Mutating a minibinder against a plasmid stabilization protein

The target is a plasmid stabilization protein from Hyphomicrobiales.

Target sequence: MIYYLLPRAEEDIEQIGDYLAERSPPAAARLVEAFHEKWLRLTHFPHLGIEREDIMPGIQHVVVADYVALYRVTEEGIEIVRVFHGHRHITAGHL

Starting binder sequence: SELERLIRRAAEAAHDEEARELAEEGLEIIRRPRKSFIDLLRIPVLKDLAQAILRLRELRENGPEADPEAVAEVEAIASQSTDQLQHFFRSRDR

Backbone model:
Amino acid sequence: MIYYLLPRAEEDIEQIGDYLAERSPPAAARLVEAFHEKWLRLTHFPHLGIEREDIMPGIQHVVVADYVALYRVTEEGIEIVRVFHGHRHITAGHL
Amino acid sequence: SELERLIRRAAEAAHDEEARELAEEGLEIIRRPRKSFIDLLRIPVLKDLAQAILRLRELRENGPEADPEAVAEVEAIASQSTDQLQHFFRSRDR
Repeated sequence: MIYYLLPRAEEDIEQIGDYLAERSPPAAARLVEAFHEKWLRLTHFPHLGIEREDIMPGIQHVVVADYVALYRVTEEGIEIVRVFHGHRHITAGHL
Repeated sequence: SELERLIRRAAEAAHDEEARELAEEGLEIIRRPRKSFIDLLRIPVLKDLAQAILRLRELRENGPEADPEAVAEVEAIASQSTDQLQHFFRSRDR
């Protein structure tokens, strides 16, 4: 089983990474490791996350550092849909 | 760099042509002078593959009957990392 990032999730992560890399390269490196560890763990435990049917059927979330990642489990693997800062209120319109 | 040497050693040690090609393609990411955050996220997967390839070589040199479960575990890591890198390199995330 693999994980893959939807284009919007890639954009989310790129913006987060750009912000951190300018301020603290060590913090950016730690975030890279945290994302990797979480994505890999999801490939072994796909339903580790919390169900968010309030947003959309089949959507779950996990926390990585200060961020919330929305994902789905598909036949092809773990689909990372979006990544938001943890204080953001998330609705179906964000998808 | 240490990472570049690790990946190169794994490419040389790989029995599987696909794993060797993925490791060699991974060197291109490592050598980029400016890496996006997405590029950086691929590096841990490359490390996992490289370490699994080198570990498999060690296990095979010690004889397959000694560690069949260890071989299976490391082969699973190599397979997952290979599938992951195939997705990264064949996807439309350019």

All structures and outcomes described here are computed predictions, unverified by experiment.

Once Phe37 to Met, Asp48 to Ala, Gln80 to Met and His87 to Lys enter the starting binder, the predicted interaction weakens sharply. The variant has no reliable placement on the target. In the original, Phe37 on the third helix covers a largely nonpolar patch including target Ile13, Val32 and Phe35, and Asp48 hydrogen-bonds to target His36. Gln80 and His87, on the fourth helix, meet the target's N-terminal stretch. With both helices altered, no single cause stands out, and the original remains the working design.

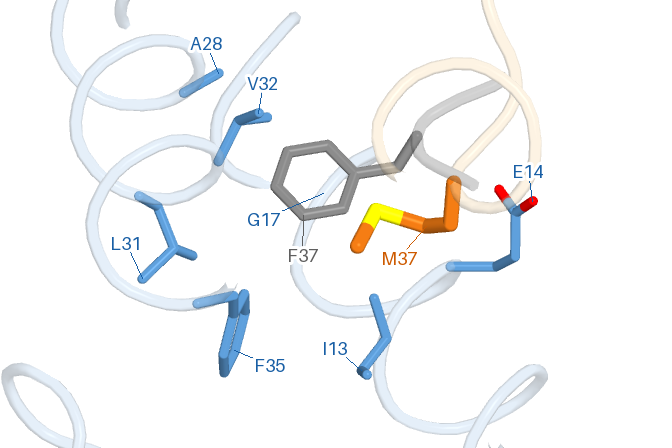
Phe37 to Met laid onto the earlier pose, with the old side chain gray, the new one orange and target residues, including Ile13, Val32 and Phe35, blue. Each close-up shows one of several predicted models, with close polar atoms joined by dashes; the text follows the consensus of the predictions, so the two can differ.

The next variant combines Leu40 to Arg with Gln84 to Asn, and its modelled hold is much looser. On the third helix, Arg40 only grazes target Val32, where leucine made a nonpolar contact. On the fourth, the shorter Asn84 keeps the hydrogen bond to the backbone of target Tyr3 but stops packing against that residue, as does binder Phe88.

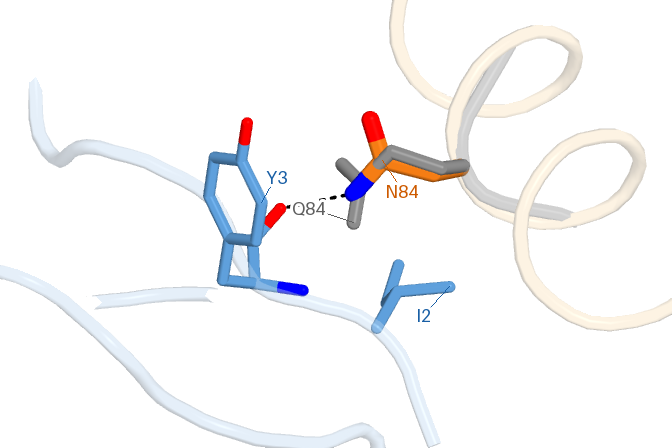
Gln84 to Asn beside target Ile2 and Tyr3.

In the presence of Phe37 to Glu and Asp83 to Met, predicted binding appears greatly diminished. Glu37 gives up most of the ring's nonpolar contacts and sits against target Glu14 and Asp18, where like charges probably repel. Met83, on the fourth helix, rests more fully on target Ile2, but does not rescue the variant.

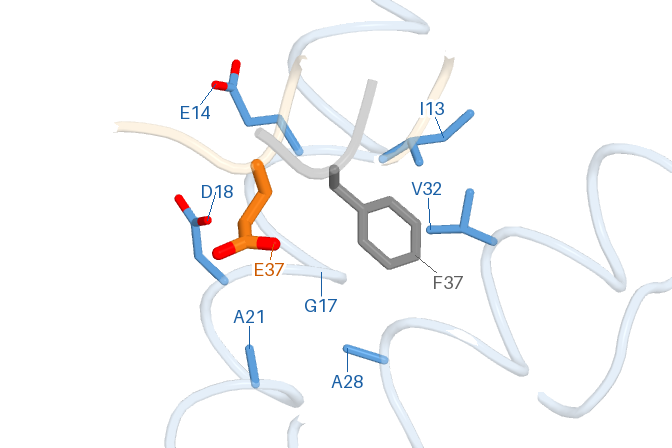
Phe37 to Glu among target Ile13, Glu14, Asp18 and Val32.

Lys47 to Arg with Asp48 to Thr, both on the third helix, likely makes a poorer binder than the working design. Lys47 only brushed target Glu33, and here arginine finds no lasting partner. Threonine loses the aspartate's hydrogen bond to target His36, a plausible source of the decline.

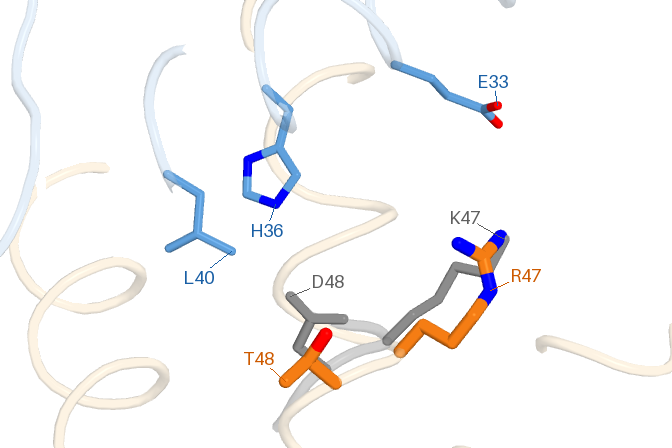
Lys47 to Arg and Asp48 to Thr near target Glu33 and His36.

After Phe37 to Gln, Leu41 to Asn, His87 to Arg and, in the tail, Asp93 to Glu, computed binding is far weaker. No dependable pose emerges. Phe37 and Leu41 both lay against target Val32 and Phe35, a greasy surface that polar amides probably suit badly, although the other mutations may contribute.

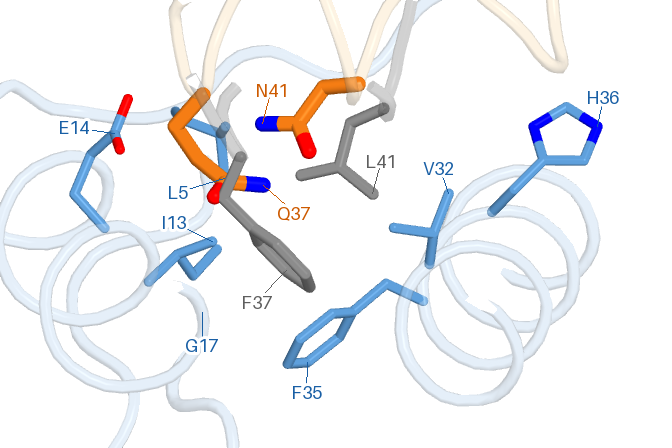
Phe37 to Gln and Leu41 to Asn laid onto the earlier pose, near target Ile13, Val32 and Phe35.

Should the binder carry Leu40 to Met, Leu41 to Met, Gln84 to Ser and His87 to Gln, its affinity is expected to fall steeply. Again the pose is uncertain. Methionine is nonpolar but more flexible than the leucines that met target Val32, while the other replacements remove bulk that lay against target Ile2, Tyr3 and Tyr4. Either could matter.

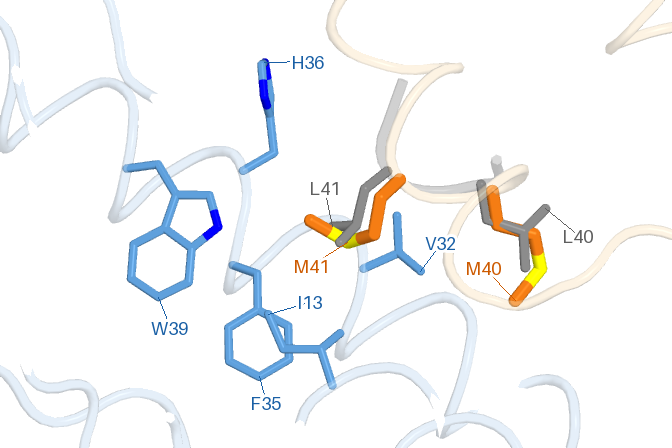
Leu40 to Met and Leu41 to Met near target Val32, Phe35 and His36.

Once Ile38 to Leu and Gln84 to Glu are introduced, the modelled interaction weakens greatly. Leu38, on the third helix, no longer reaches target Ile13, and the hydrogen bonds from binder residues 36 to 38 to target Glu14 disappear. Glu84 preserves the glutamine's contacts with target Ile2 and Tyr3, so the visible damage is around position 38, though the added charge could also cost something.

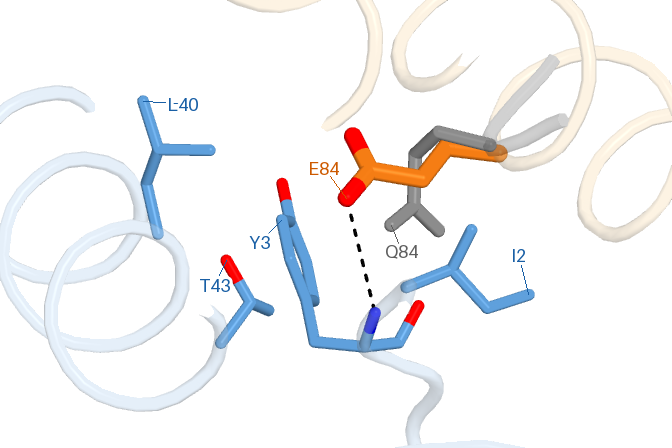
Gln84 to Glu with target Ile2, Tyr3, Leu40 and Thr43.

With Phe37 to Trp and Pro44 to Tyr, the predicted hold is tighter. Trp37 trades contacts with target Ile13, Leu31 and Phe35 for Ala21 and Ala29, and hydrogen-bonds to Asp18, something phenylalanine's ring cannot do. Tyr44 keeps the proline's contacts with target Val32 and His36 and extends to Glu33. Larger rings may cover this surface better, and removing proline may steady the third helix. This variant becomes the working design.

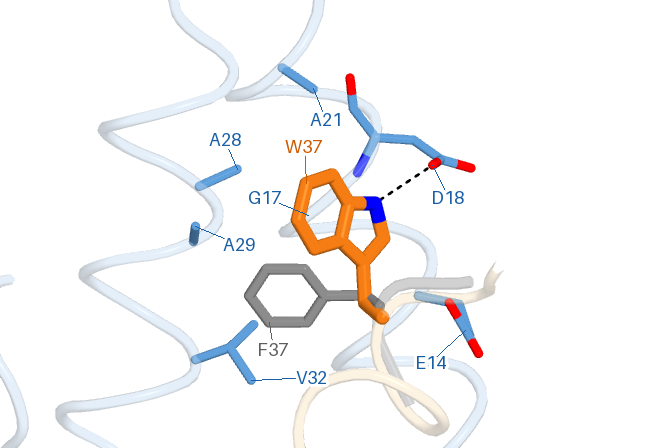
Phe37 to Trp among target Glu14, Asp18, Ala21, Ala29 and Val32.

In the presence of Ile30 to Val, Lys47 to Arg, Phe88 to Ala and Ser91 to Leu, predicted binding appears enhanced. Arg47 now forms salt bridges with target Glu33 and Glu37. It made none in the earlier variant with Pro44 and Thr48, so its value seems to depend on its neighbors. Leu91, in the tail, adds packing against target Leu5 and Glu10, and Trp37 shifts toward those residues and Ile13. Ala88 gives up only a faint contact with target Tyr3, and Val30, on the second helix, stays off the interface. Credit cannot be divided, and all these mutations are carried forward.

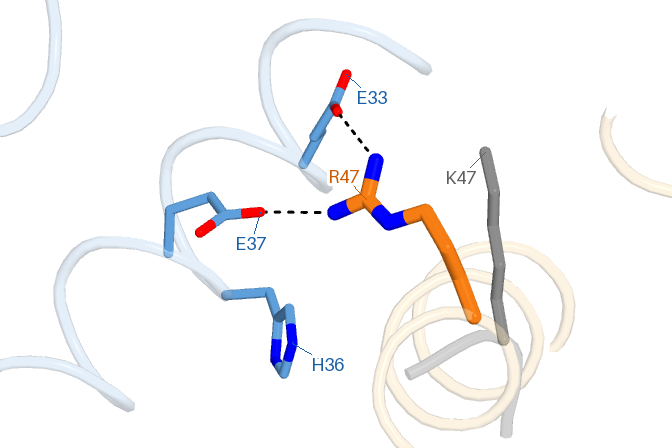
Lys47 to Arg beside target Glu33, His36 and Glu37.

Gln80 to Phe with Gln84 to Phe likely gives a much poorer binder than the working design. Gln80 hydrogen-bonded to target Thr43, His44 and the backbone of Met1, and Gln84 to the backbone of Tyr3. The rings pack against the target's N-terminal stretch but cannot replace those bonds. This region appears to need polar partners more than extra bulk.

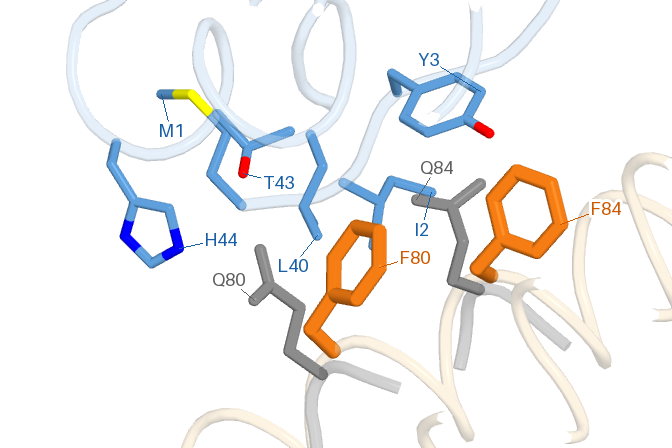
Gln80 to Phe and Gln84 to Phe near target Met1, Ile2, Tyr3, Thr43 and His44.

Computed binding after Asp16 to Ser and His87 to Tyr is stronger. Tyr87 retains the histidine's contact with target Tyr4 and its hydrogen bond to the backbone of Leu5, while adding packing against Ile2 and Leu5. Position 16 lies in a loop with no stable target contact, so the larger polar ring is the likelier contributor. Both mutations join the working design.

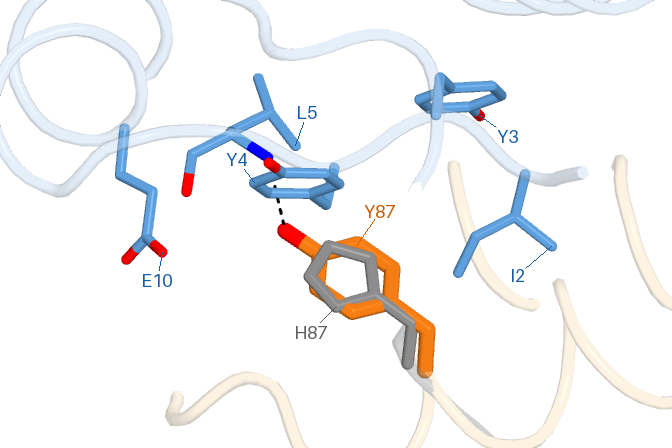
His87 to Tyr alongside target Ile2, Tyr4 and Leu5.

Should the binder carry Leu41 to Glu and Arg94 to Asn, its predicted affinity drops sharply. Glu41 leaves target Val32 and hydrogen-bonds to Tyr3 and His36, which probably does not repay placing a charge on a nonpolar surface. Binder Arg47 also loses its salt bridge to target Glu37. The terminal Arg94 had only skimmed target Glu14, and asparagine makes no lasting contact.

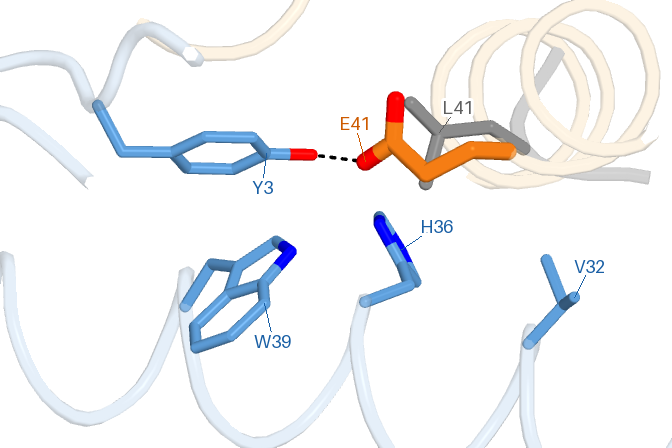
Leu41 to Glu among target Tyr3, Val32, His36 and Trp39.

Once Tyr44 to Trp and Gln80 to Asp are made, the modelled interaction weakens. Trp44 covers the same target residues, Val32, Glu33 and His36, but lacks the hydrogen bond that tyrosine makes to the backbone of Ala29 in the working design. Asp80, shorter and with no side-chain donor, loses the glutamine's hydrogen bonds. Either loss could explain the result.

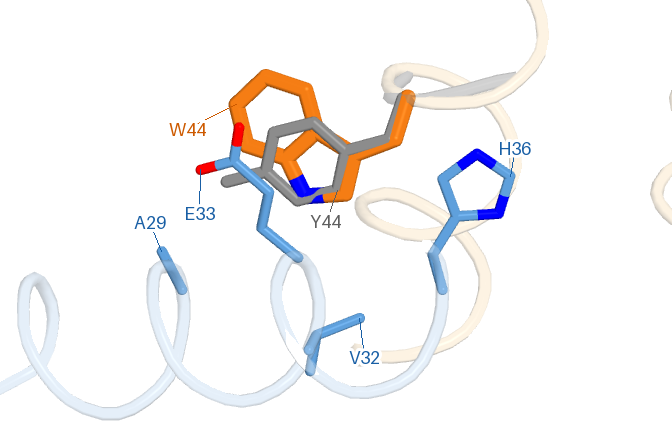
Tyr44 to Trp against target Ala29, Val32, Glu33 and His36.

With Leu41 to Gln and Tyr87 to Lys, the predicted hold is looser. The binder shifts on the target, and Gln41 exchanges packing on target Val32 for a hydrogen bond to Trp39. Lys87 merely brushes target Ile2, forfeiting the ring's packing and its bond to the Leu5 backbone. As with Glu41, new polar bonding does not appear to cover the losses.

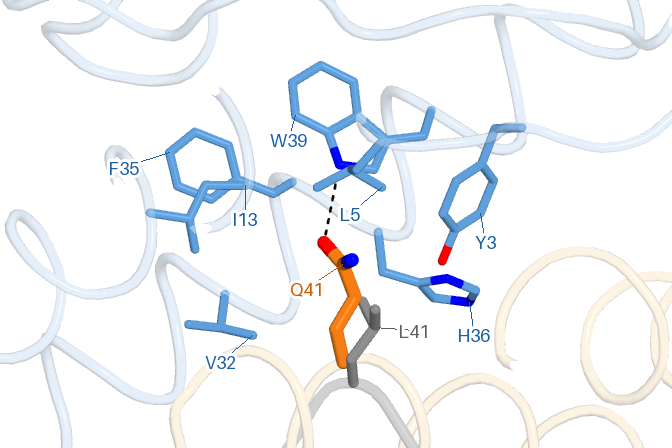
Leu41 to Gln near target Val32, Phe35 and Trp39.

In the presence of Arg47 to Gly, Asp83 to Pro, Leu91 to Ala and Arg94 to Ser, computed binding appears much diminished. Glycine removes the salt bridges to target Glu33 and Glu37, and the smaller tail residues lose light contacts with Glu10 and Glu14. Pro83 does rest on target Ile2, but proline and glycine both tend to destabilize helices, which may add to the cost.

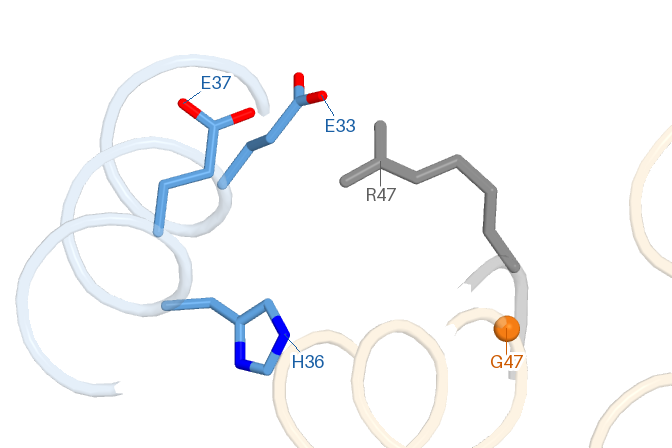
Arg47 to Gly opposite target Glu33, His36 and Glu37.

Leu40 to Ile with Asp48 to Asn likely yields a far poorer binder than the working design. The variant cannot be placed reliably, so contacts offer no explanation. Leu40 fitted against target Ala29 and Val32, and Asp48 bonded to His36. Although that aspartate lies near the like charge of target Glu37, neutralizing it brings no evident benefit in this pairing.

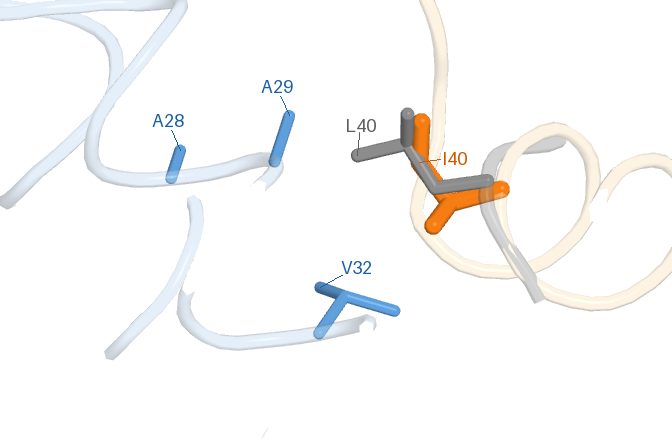
Leu40 to Ile laid onto the earlier pose, near target Ala28, Ala29 and Val32.

After His15 to Lys, Trp37 to Phe, Ile38 to Thr and Tyr44 to Leu, predicted binding is far weaker. Phe37 returns to target Val32 and Phe35 but leaves Glu10, and Thr38 hydrogen-bonds to Glu14 where isoleucine no longer made steady contact. Leu44 preserves the tyrosine's packing but cannot bond to the backbone of target Ala29, and binder Arg47 loses target Glu37. These losses may outweigh the gains. Position 15, in a loop, stays off the interface.

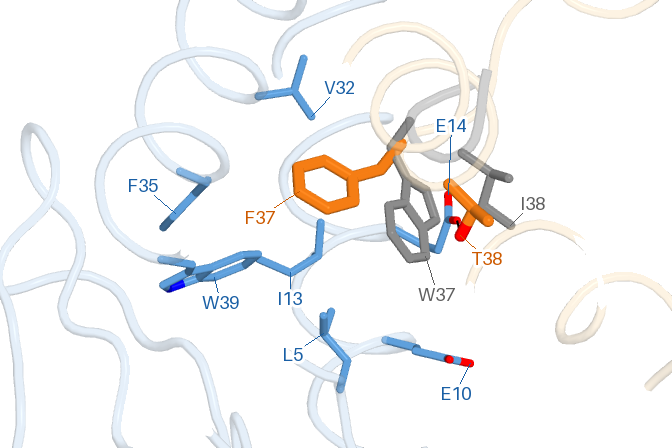
Trp37 to Phe and Ile38 to Thr near target Glu10, Ile13, Glu14, Val32 and Phe35.

The best design overall is the working design reached with Asp16 to Ser and His87 to Tyr. It also carries Val30, Trp37, Tyr44, Arg47, Ala88 and Leu91, and is predicted to bind far better than the starting sequence, with a confidently modelled interface.

Its sequence is: SELERLIRRAAEAAHSEEARELAEEGLEIVRRPRKSWIDLLRIYVLRDLAQAILRLRELRENGPEADPEAVAEVEAIASQSTDQLQYAFRLRDR

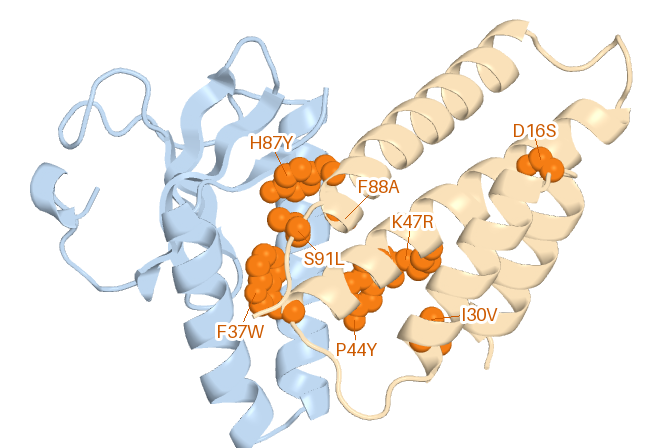
The final complex, with the target pale blue, the binder pale orange and the side chains that differ from the start as orange spheres.

The predictions favor a binder that engages this target with two helices, though every preference is inferred from mutations made in groups. On the third helix, they favor tryptophan at 37 against target Glu10, Ile13 and Glu14, leucines at 40 and 41 over Val32, and tyrosine at 44 to combine packing with a bond to the Ala29 backbone. Binder Val45 and Asp48 meet target His36, while Arg47 pairs with Glu33 and Glu37. On the fourth helix, they favor glutamines at 80 and 84 and tyrosine at 87, which hydrogen-bond to the target backbone at Met1, Tyr3 and Leu5.

They disfavor nonaromatic residues at 37, polar or charged ones at 40 and 41, and replacements that give up the hydrogen bonds at 44, 48, 80, 84 or 87. Glycine and proline within the contacting helices are also best avoided, and even conservative swaps at the interface deserve caution.